Mutations in a minibinder directed at a Sphingomonadaceae helix-turn-helix protein

The target was a helix-turn-helix protein from Sphingomonadaceae, possibly a single domain of it. The site was mostly helical and rich in lysine and arginine.

Target sequence: MALKDLKGSVFSVSEDLIEDIVRSYVRYDSDEKSIVMTPEAASLSNKVKVLVYLTANEGWPYVIDDYTVQPLAPKDMEAPLGMKGGSLRPTLRALEADNFIRKMGSGYRVIAANLAKVKSHLGSGK

Starting sequence of the 66-residue minibinder: SLTFEEFEEKYGDMDAFFDWFDDNIKEFKEKYPDLVAEIDAKAEEGDEDIVDLIYHRLFNLYLADQ

Structure prediction before any mutation:
């Protein structure tokens, strides 16, 4: 048995899981290459808004052919989320400390292996 | 120390300030653990004006320690 035989799809992100998490809260605008939060997202906490948005960012390859997911910088997340930069950055730190997201250079991505944890974190209100 | 108004004027590009703060977060957690924890708690509560005031207080302590 070679080590490559132990390689799973742990780092790939299931379209169904992404949709399950984001379906009520985001819409994709493929023309502007932007993710728009729906009115239903207004009831979400800051942590859940950020998780939903970053999870939706992982979904771009299913919306646009040959799209390479890019980490998102905090300054580019403020307007879409309706969050001030002073609150966004502590929220990102809390999510990183809880192993939901990872900083990559100046931007962030959800940790794909932990998306089931993200879904569970959305709680019973789902 | 800076008044709140002087702080906001000097750091008109607050994104640069917040990015710098995050790049040095280990130092701030070590020196000012309670204030960093308060920032985190108030950010979770969505109290954005209070978050800004805590950053202002923390930065004035940082300047005084230099």
């Amino acid at each position: 048995m070679a080590l490559k035989d132990l390689k799973g799809s742990v780092f790939s992100v299931s379209e169904d899981l992404i949709e399950d998490i984001v379906r009520s809260y985001v819409r994709y605008d493929s023309d502007e290459k932007s993710i728009v939060m729906t009115p239903e997202a207004a009831s979400l906490s800051n942590k859940v808004k950020v998780l939903v948005y970053l999870t939706a960012n992982e979904g771009w390859p299913y919306v646009i052919d040959d799209y390479t997911v890019q980490p998102l910088a905090p300054k580019d997340m403020e307007a879409p989320l309706g969050m001030k930069g002073g609150s966004l950055r502590p929220t990102l730190r809390a999510l990183e400390a809880d192993n939901f997201i990872r900083k990559m250079g100046s931007g962030y991505r959800v940790i794909a292996a932990n998306l089931a944890k993200v879904k569970s974190h959305l709680g019973s209100g789902k | 120390s800076l008044t709140f108004e002087e702080f906001e004027e000097k750091y008109g590009d607050m994104d640069a300030f917040f990015d710098w703060f995050d790049d040095n977060i280990k130092e701030f957690k070590e020196k000012y653990p309670d204030l960093v924890a308060e920032i985190d708690a108030k950010a979770e509560e969505g109290d954005e004006d209070i978050v800004d005031l805590i950053y202002h207080r923390l930065f004035n302590l940082y300047l005084a320690d230099q």

The site centered on target G85, G86, S87, R89, P90 and R93, flanked by N46, K47, K75, E78, K84 and K103. The binder faced it with helices 2, 3 and 4. All structures and binding effects were predicted, not measured, and may be mistaken. Each step mutated the parent, the best binder up to that point.

1. Y55N ranked far lower than the starting design. In binder helix 4, Y55 had rested against target G86, whereas the asparagine variant could not be placed reliably on the target. Losing the ring's cover over glycine may have mattered, but there were no dependable contacts to confirm this.

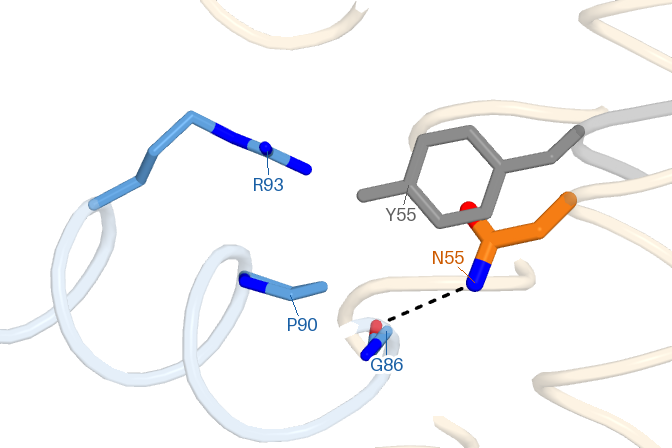
Y55N near target G86, P90 and R93, with the old side chain gray, the new one orange and target residues blue. These views use one predicted model apiece and draw its polar contacts as dashes; the text follows the consensus of the predictions, so the two can differ.

2. With F7M and E48D together, predicted affinity increased, and this variant became the parent. Position 7, in helix 1, made no lasting target contact with either side chain. In helix 4, E48 had lain against target K84 and S87 and hydrogen-bonded to the K84 backbone; the shorter D48 stayed against K84 and bonded to S87 instead. That may have been a better fit, although neither mutation was tested alone.

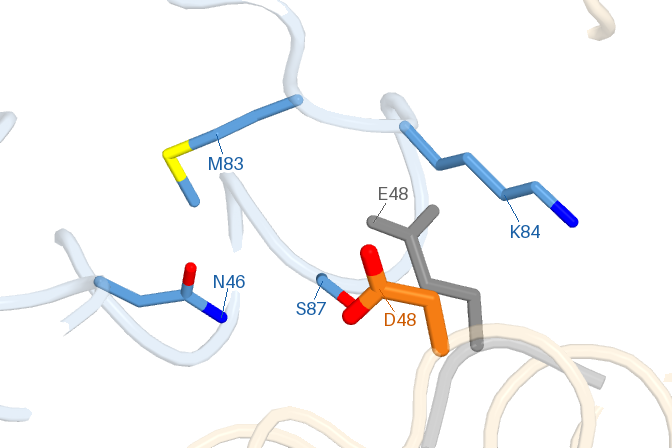
E48D near target N46, M83, K84 and S87.

3. D15S with F18E, both in helix 2, came out far behind in the prediction. Binder D15 had touched target K75 and formed a salt bridge with R89, despite lying near the like-charged E78; serine only grazed E78 and R89. F18 had covered target G85, G86 and R89, whereas glutamate left the glycines, paired with R89 and sat near E78. Binder Y55 also lost a hydrogen bond to the G86 backbone. Either mutation could have been responsible.

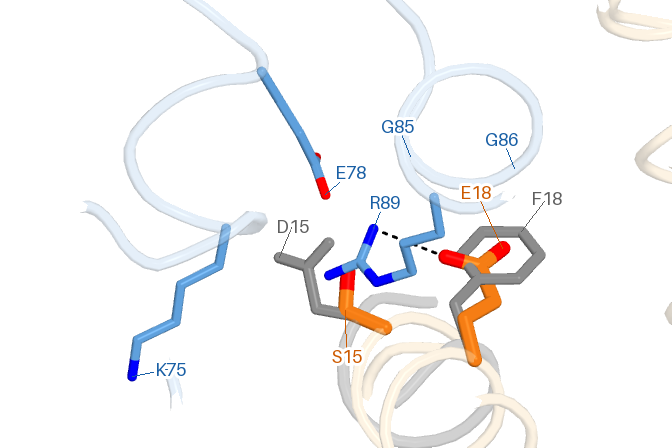
D15S and F18E near target K75, E78, G85, G86 and R89.

4. E44Y lowered computed binding. Both side chains at this helix 3 position lay against target K47, so the contacts did not explain the drop. An acid may suit the positive surroundings even without a salt bridge.

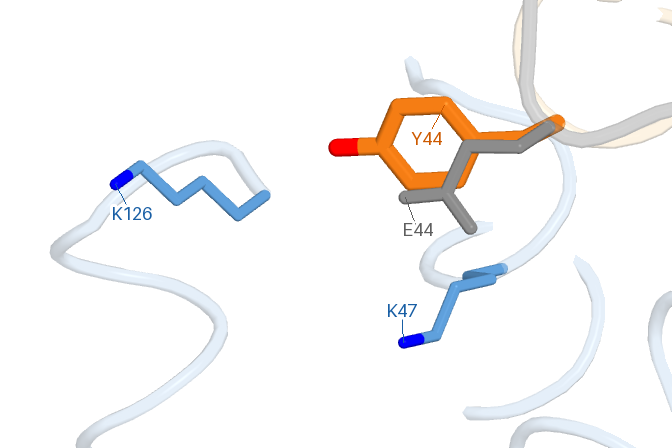
E44Y near target K47 and K126.

5. F18E alone made the modelled interface deteriorate sharply. Glutamate kept the ring's contacts with target G85, G86 and R89, adding a hydrogen bond to the G86 backbone and a salt bridge with R89. These evidently did not replace phenylalanine. Glycine leaves the backbone exposed, which probably favors a flat, nonpolar partner over a charge that is costly to strip of water.

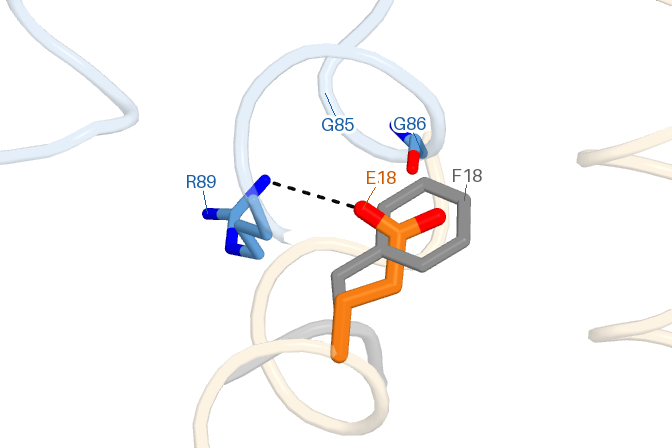
F18E near target G85, G86 and R89.

6. F21W, in helix 2, ranked much lower. Phenylalanine had only brushed target R93, and tryptophan did little more, brushing R89 as well. Elsewhere, binder D52 lost its salt bridge with target K84. The larger ring may have disturbed the arrangement of the binder's helices.

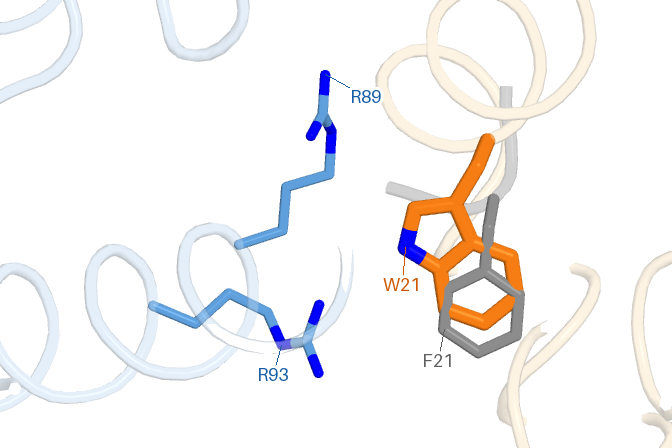
F21W near target R89 and R93.

7. D49Q left predicted affinity essentially unchanged, and the parent was retained. This helix 4 position lost its salt bridge with target K84, while binder D23 gained one with target K103. The K84 pairing was apparently dispensable, or its loss was offset.

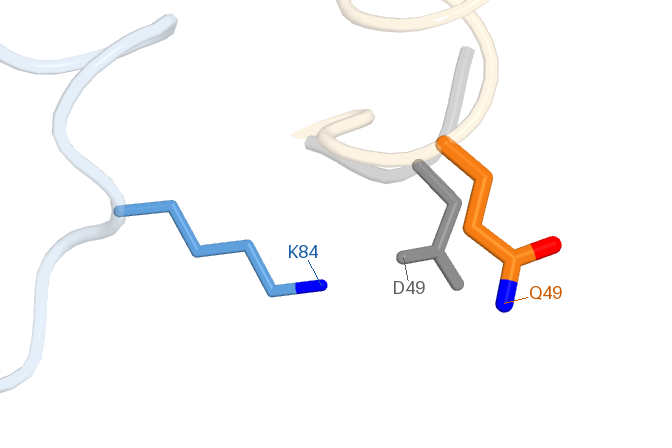
D49Q near target K84.

8. Y55Q ranked about level with the parent and was not kept. Like tyrosine in this parent, glutamine lay against target G86 and hydrogen-bonded to its backbone. Among smaller shifts, binder D48 gained a hydrogen bond to target N46. An amide thus seemed able to stand in for the ring in this background.

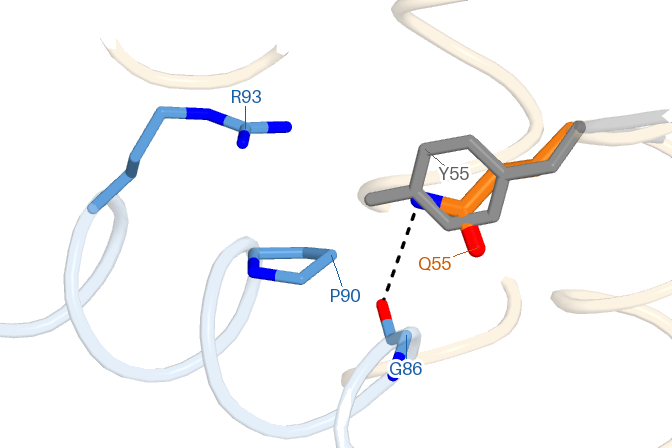
Y55Q near target G86, P90 and R93.

9. For D49P, computed binding hardly moved, and the parent stayed. The salt bridge with target K84 again disappeared as the one between binder D23 and target K103 appeared. Tolerance of both glutamine and proline suggested that little depended on this side chain.

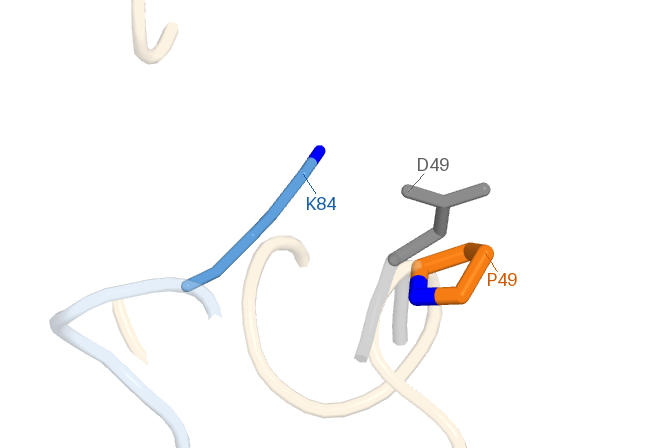
D49P near target K84.

10. D15R caused a large decrease in predicted affinity. Arginine still touched target K75 and turned the like-charge approach to E78 into a salt bridge, but it gave up the bridge to R89. Pairing with R89 probably mattered more, and a positive charge may have been unwelcome between K75 and R89.

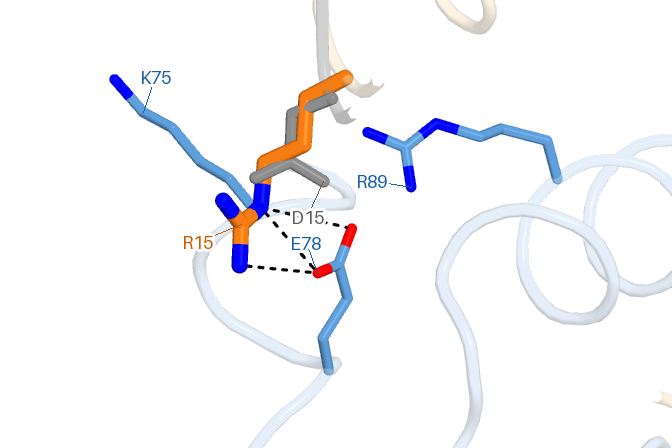
D15R near target K75, E78 and R89.

11. F21V came out ahead in the prediction and was carried forward. Valine made no lasting target contact, giving up the slight touch on R93. Elsewhere, binder D23 paired with target K103, and binder D48 moved off target K84, bonding to N46 and settling against S87. Given the result with tryptophan, reduced bulk at position 21 may have let the helices seat better.

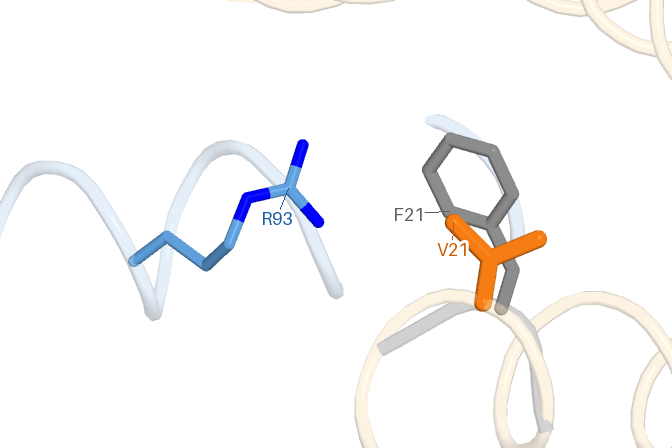
F21V near target R93.

12. With D22W, computed binding fell steeply. In helix 2, D22 had lain against target R89 and formed a salt bridge with R93. Tryptophan rested on R93 and hydrogen-bonded to target Y108, while binder D15 gained a bridge to target K75. These gains apparently could not replace a small acid beside the arginines.

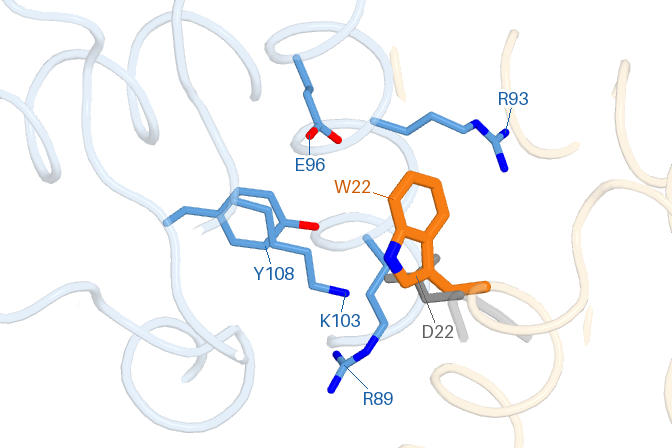
D22W near target R89, R93, E96, K103 and Y108.

13. A16D with A43L ranked far lower, and no trustworthy binding arrangement emerged. Binder A16, in helix 2, had made no lasting target contact. A43, in helix 3, had sat against target P90 with a backbone hydrogen bond to N46. Leucine may have been too large for this close approach, but its effect could not be separated from that of A16D.

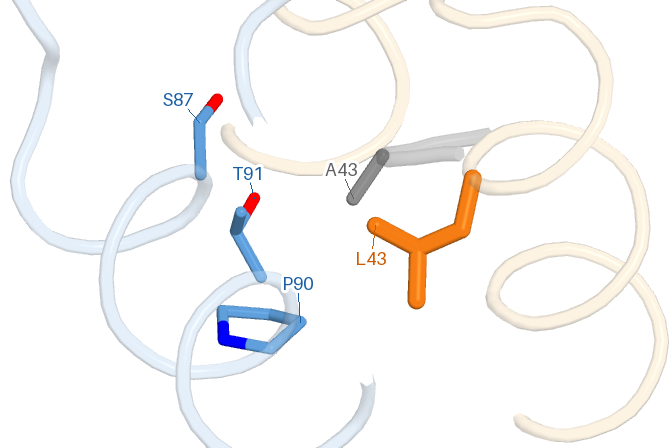
A43L near target S87, P90 and T91.

14. D22Q and I25E, both in helix 2, made the modelled interface deteriorate. Q22 hydrogen-bonded to target R93, Y108 and the R89 backbone, but lacked aspartate's salt bridge with R93. E25 lay against R93, as isoleucine had, without forming a bridge. The cost could have come from losing the charge at 22, the nonpolar surface at 25, or both.

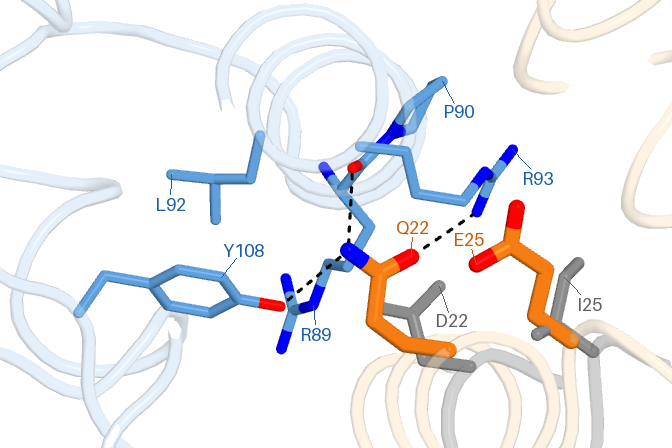
D22Q and I25E near target R89, P90, L92, R93 and Y108.

15. Y55N, now on the parent carrying F7M, E48D and F21V, increased predicted affinity and was adopted. Tyrosine in this parent had simply rested on target G86, whereas asparagine hydrogen-bonded to its backbone. Binder V51 lost contact with G86, and D48 packed less closely with S87. The new bond may have helped, but the contrast with step 1 showed that the outcome depended on the rest of the binder.

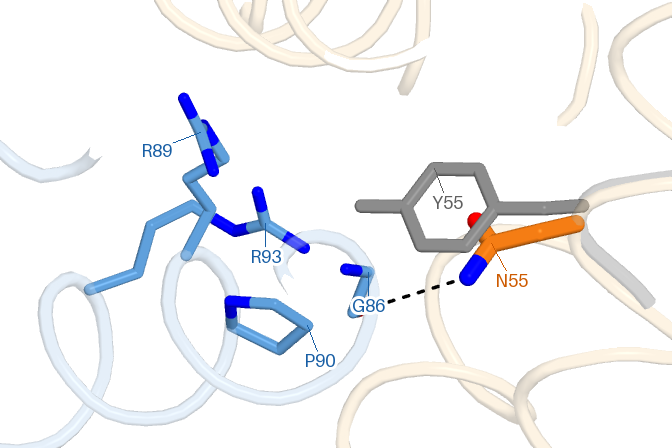
Y55N near target G86, R89, P90 and R93.

16. M14L with D22W came out far behind in the prediction. Neither side chain at position 14, in helix 2, held a target contact. W22 lay against target R93 and E96, without aspartate's salt bridge. The binder also shifted: its F4 reached target G85 and G86, F18 left G85, and D19 lost its bridge to R89. The earlier D22W result made tryptophan the likelier cause of the drop.

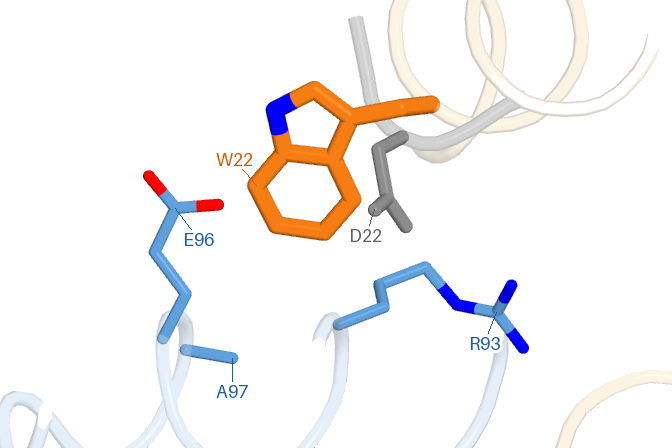
D22W near target R93, E96 and A97, with the old binder laid onto the new pose.

17. D22W alone sharply decreased predicted affinity, showing that the loss did not require M14L. Tryptophan lay against target L92 and R93, replacing the R89 contact and the R93 salt bridge. Its neighbors differed in each tryptophan variant, but the bridge was always missing, consistent with a need for negative charge here.

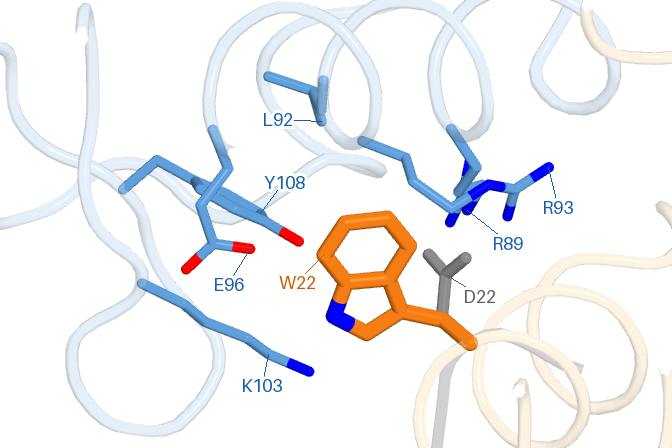
D22W near target R89, L92, R93, E96, K103 and Y108.

18. F18E ranked lower on this parent. Glutamate paired with target R89 and hydrogen-bonded to the G86 backbone, but did not cover the glycines as phenylalanine had. Binder N55 lost its own bond to G86, although V51 regained contact there. Polar interactions again appeared to be a poor exchange for the ring.

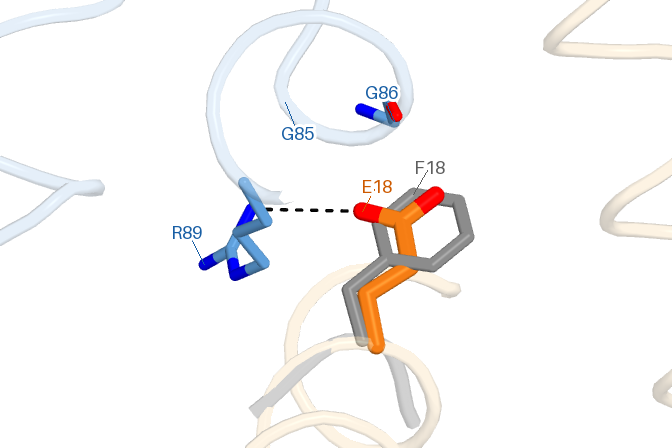
F18E near target G85, G86 and R89.

The best design overall came from step 15 and carried F7M, F21V, E48D and Y55N. It ranked far higher than the starting design, and its interface was predicted with confidence.

Final sequence: SLTFEEMEEKYGDMDAFFDWVDDNIKEFKEKYPDLVAEIDAKAEEGDDDIVDLINHRLFNLYLADQ

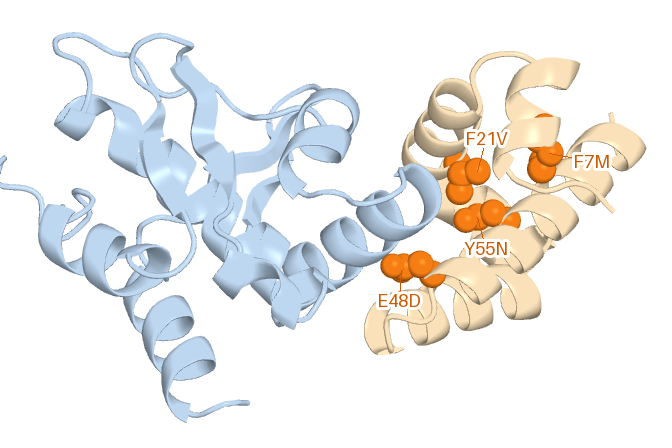
The final complex, with the target pale blue, the binder pale orange and side chains that differ from the start as orange spheres.

For this target, the predictions favored acidic side chains around a compact nonpolar patch. Binder F18 covered target G85, G86 and R89, and the acid D22 paired with R93. Binder D15 and D19 also bridged to target R89, D40 to R93, D23 to K103, and D49 and D52 to K84. Of these, D49 was replaceable, while D19, D23, D40 and D52 were never mutated. Binder I25 lay on target R93, and I39 and the small A43 lay on P90, though their individual contributions were not isolated.

Short polar side chains were favored in helix 4: D48, introduced with F7M, bonded to target N46 and S87, and N55 bonded to the G86 backbone, helping only in the later background. Valine was preferred to aromatic residues at position 21. The predictions argued against glutamate at 18, arginine at 15, tryptophan at 21 or 22, and tyrosine at 44, even where these offered new contacts.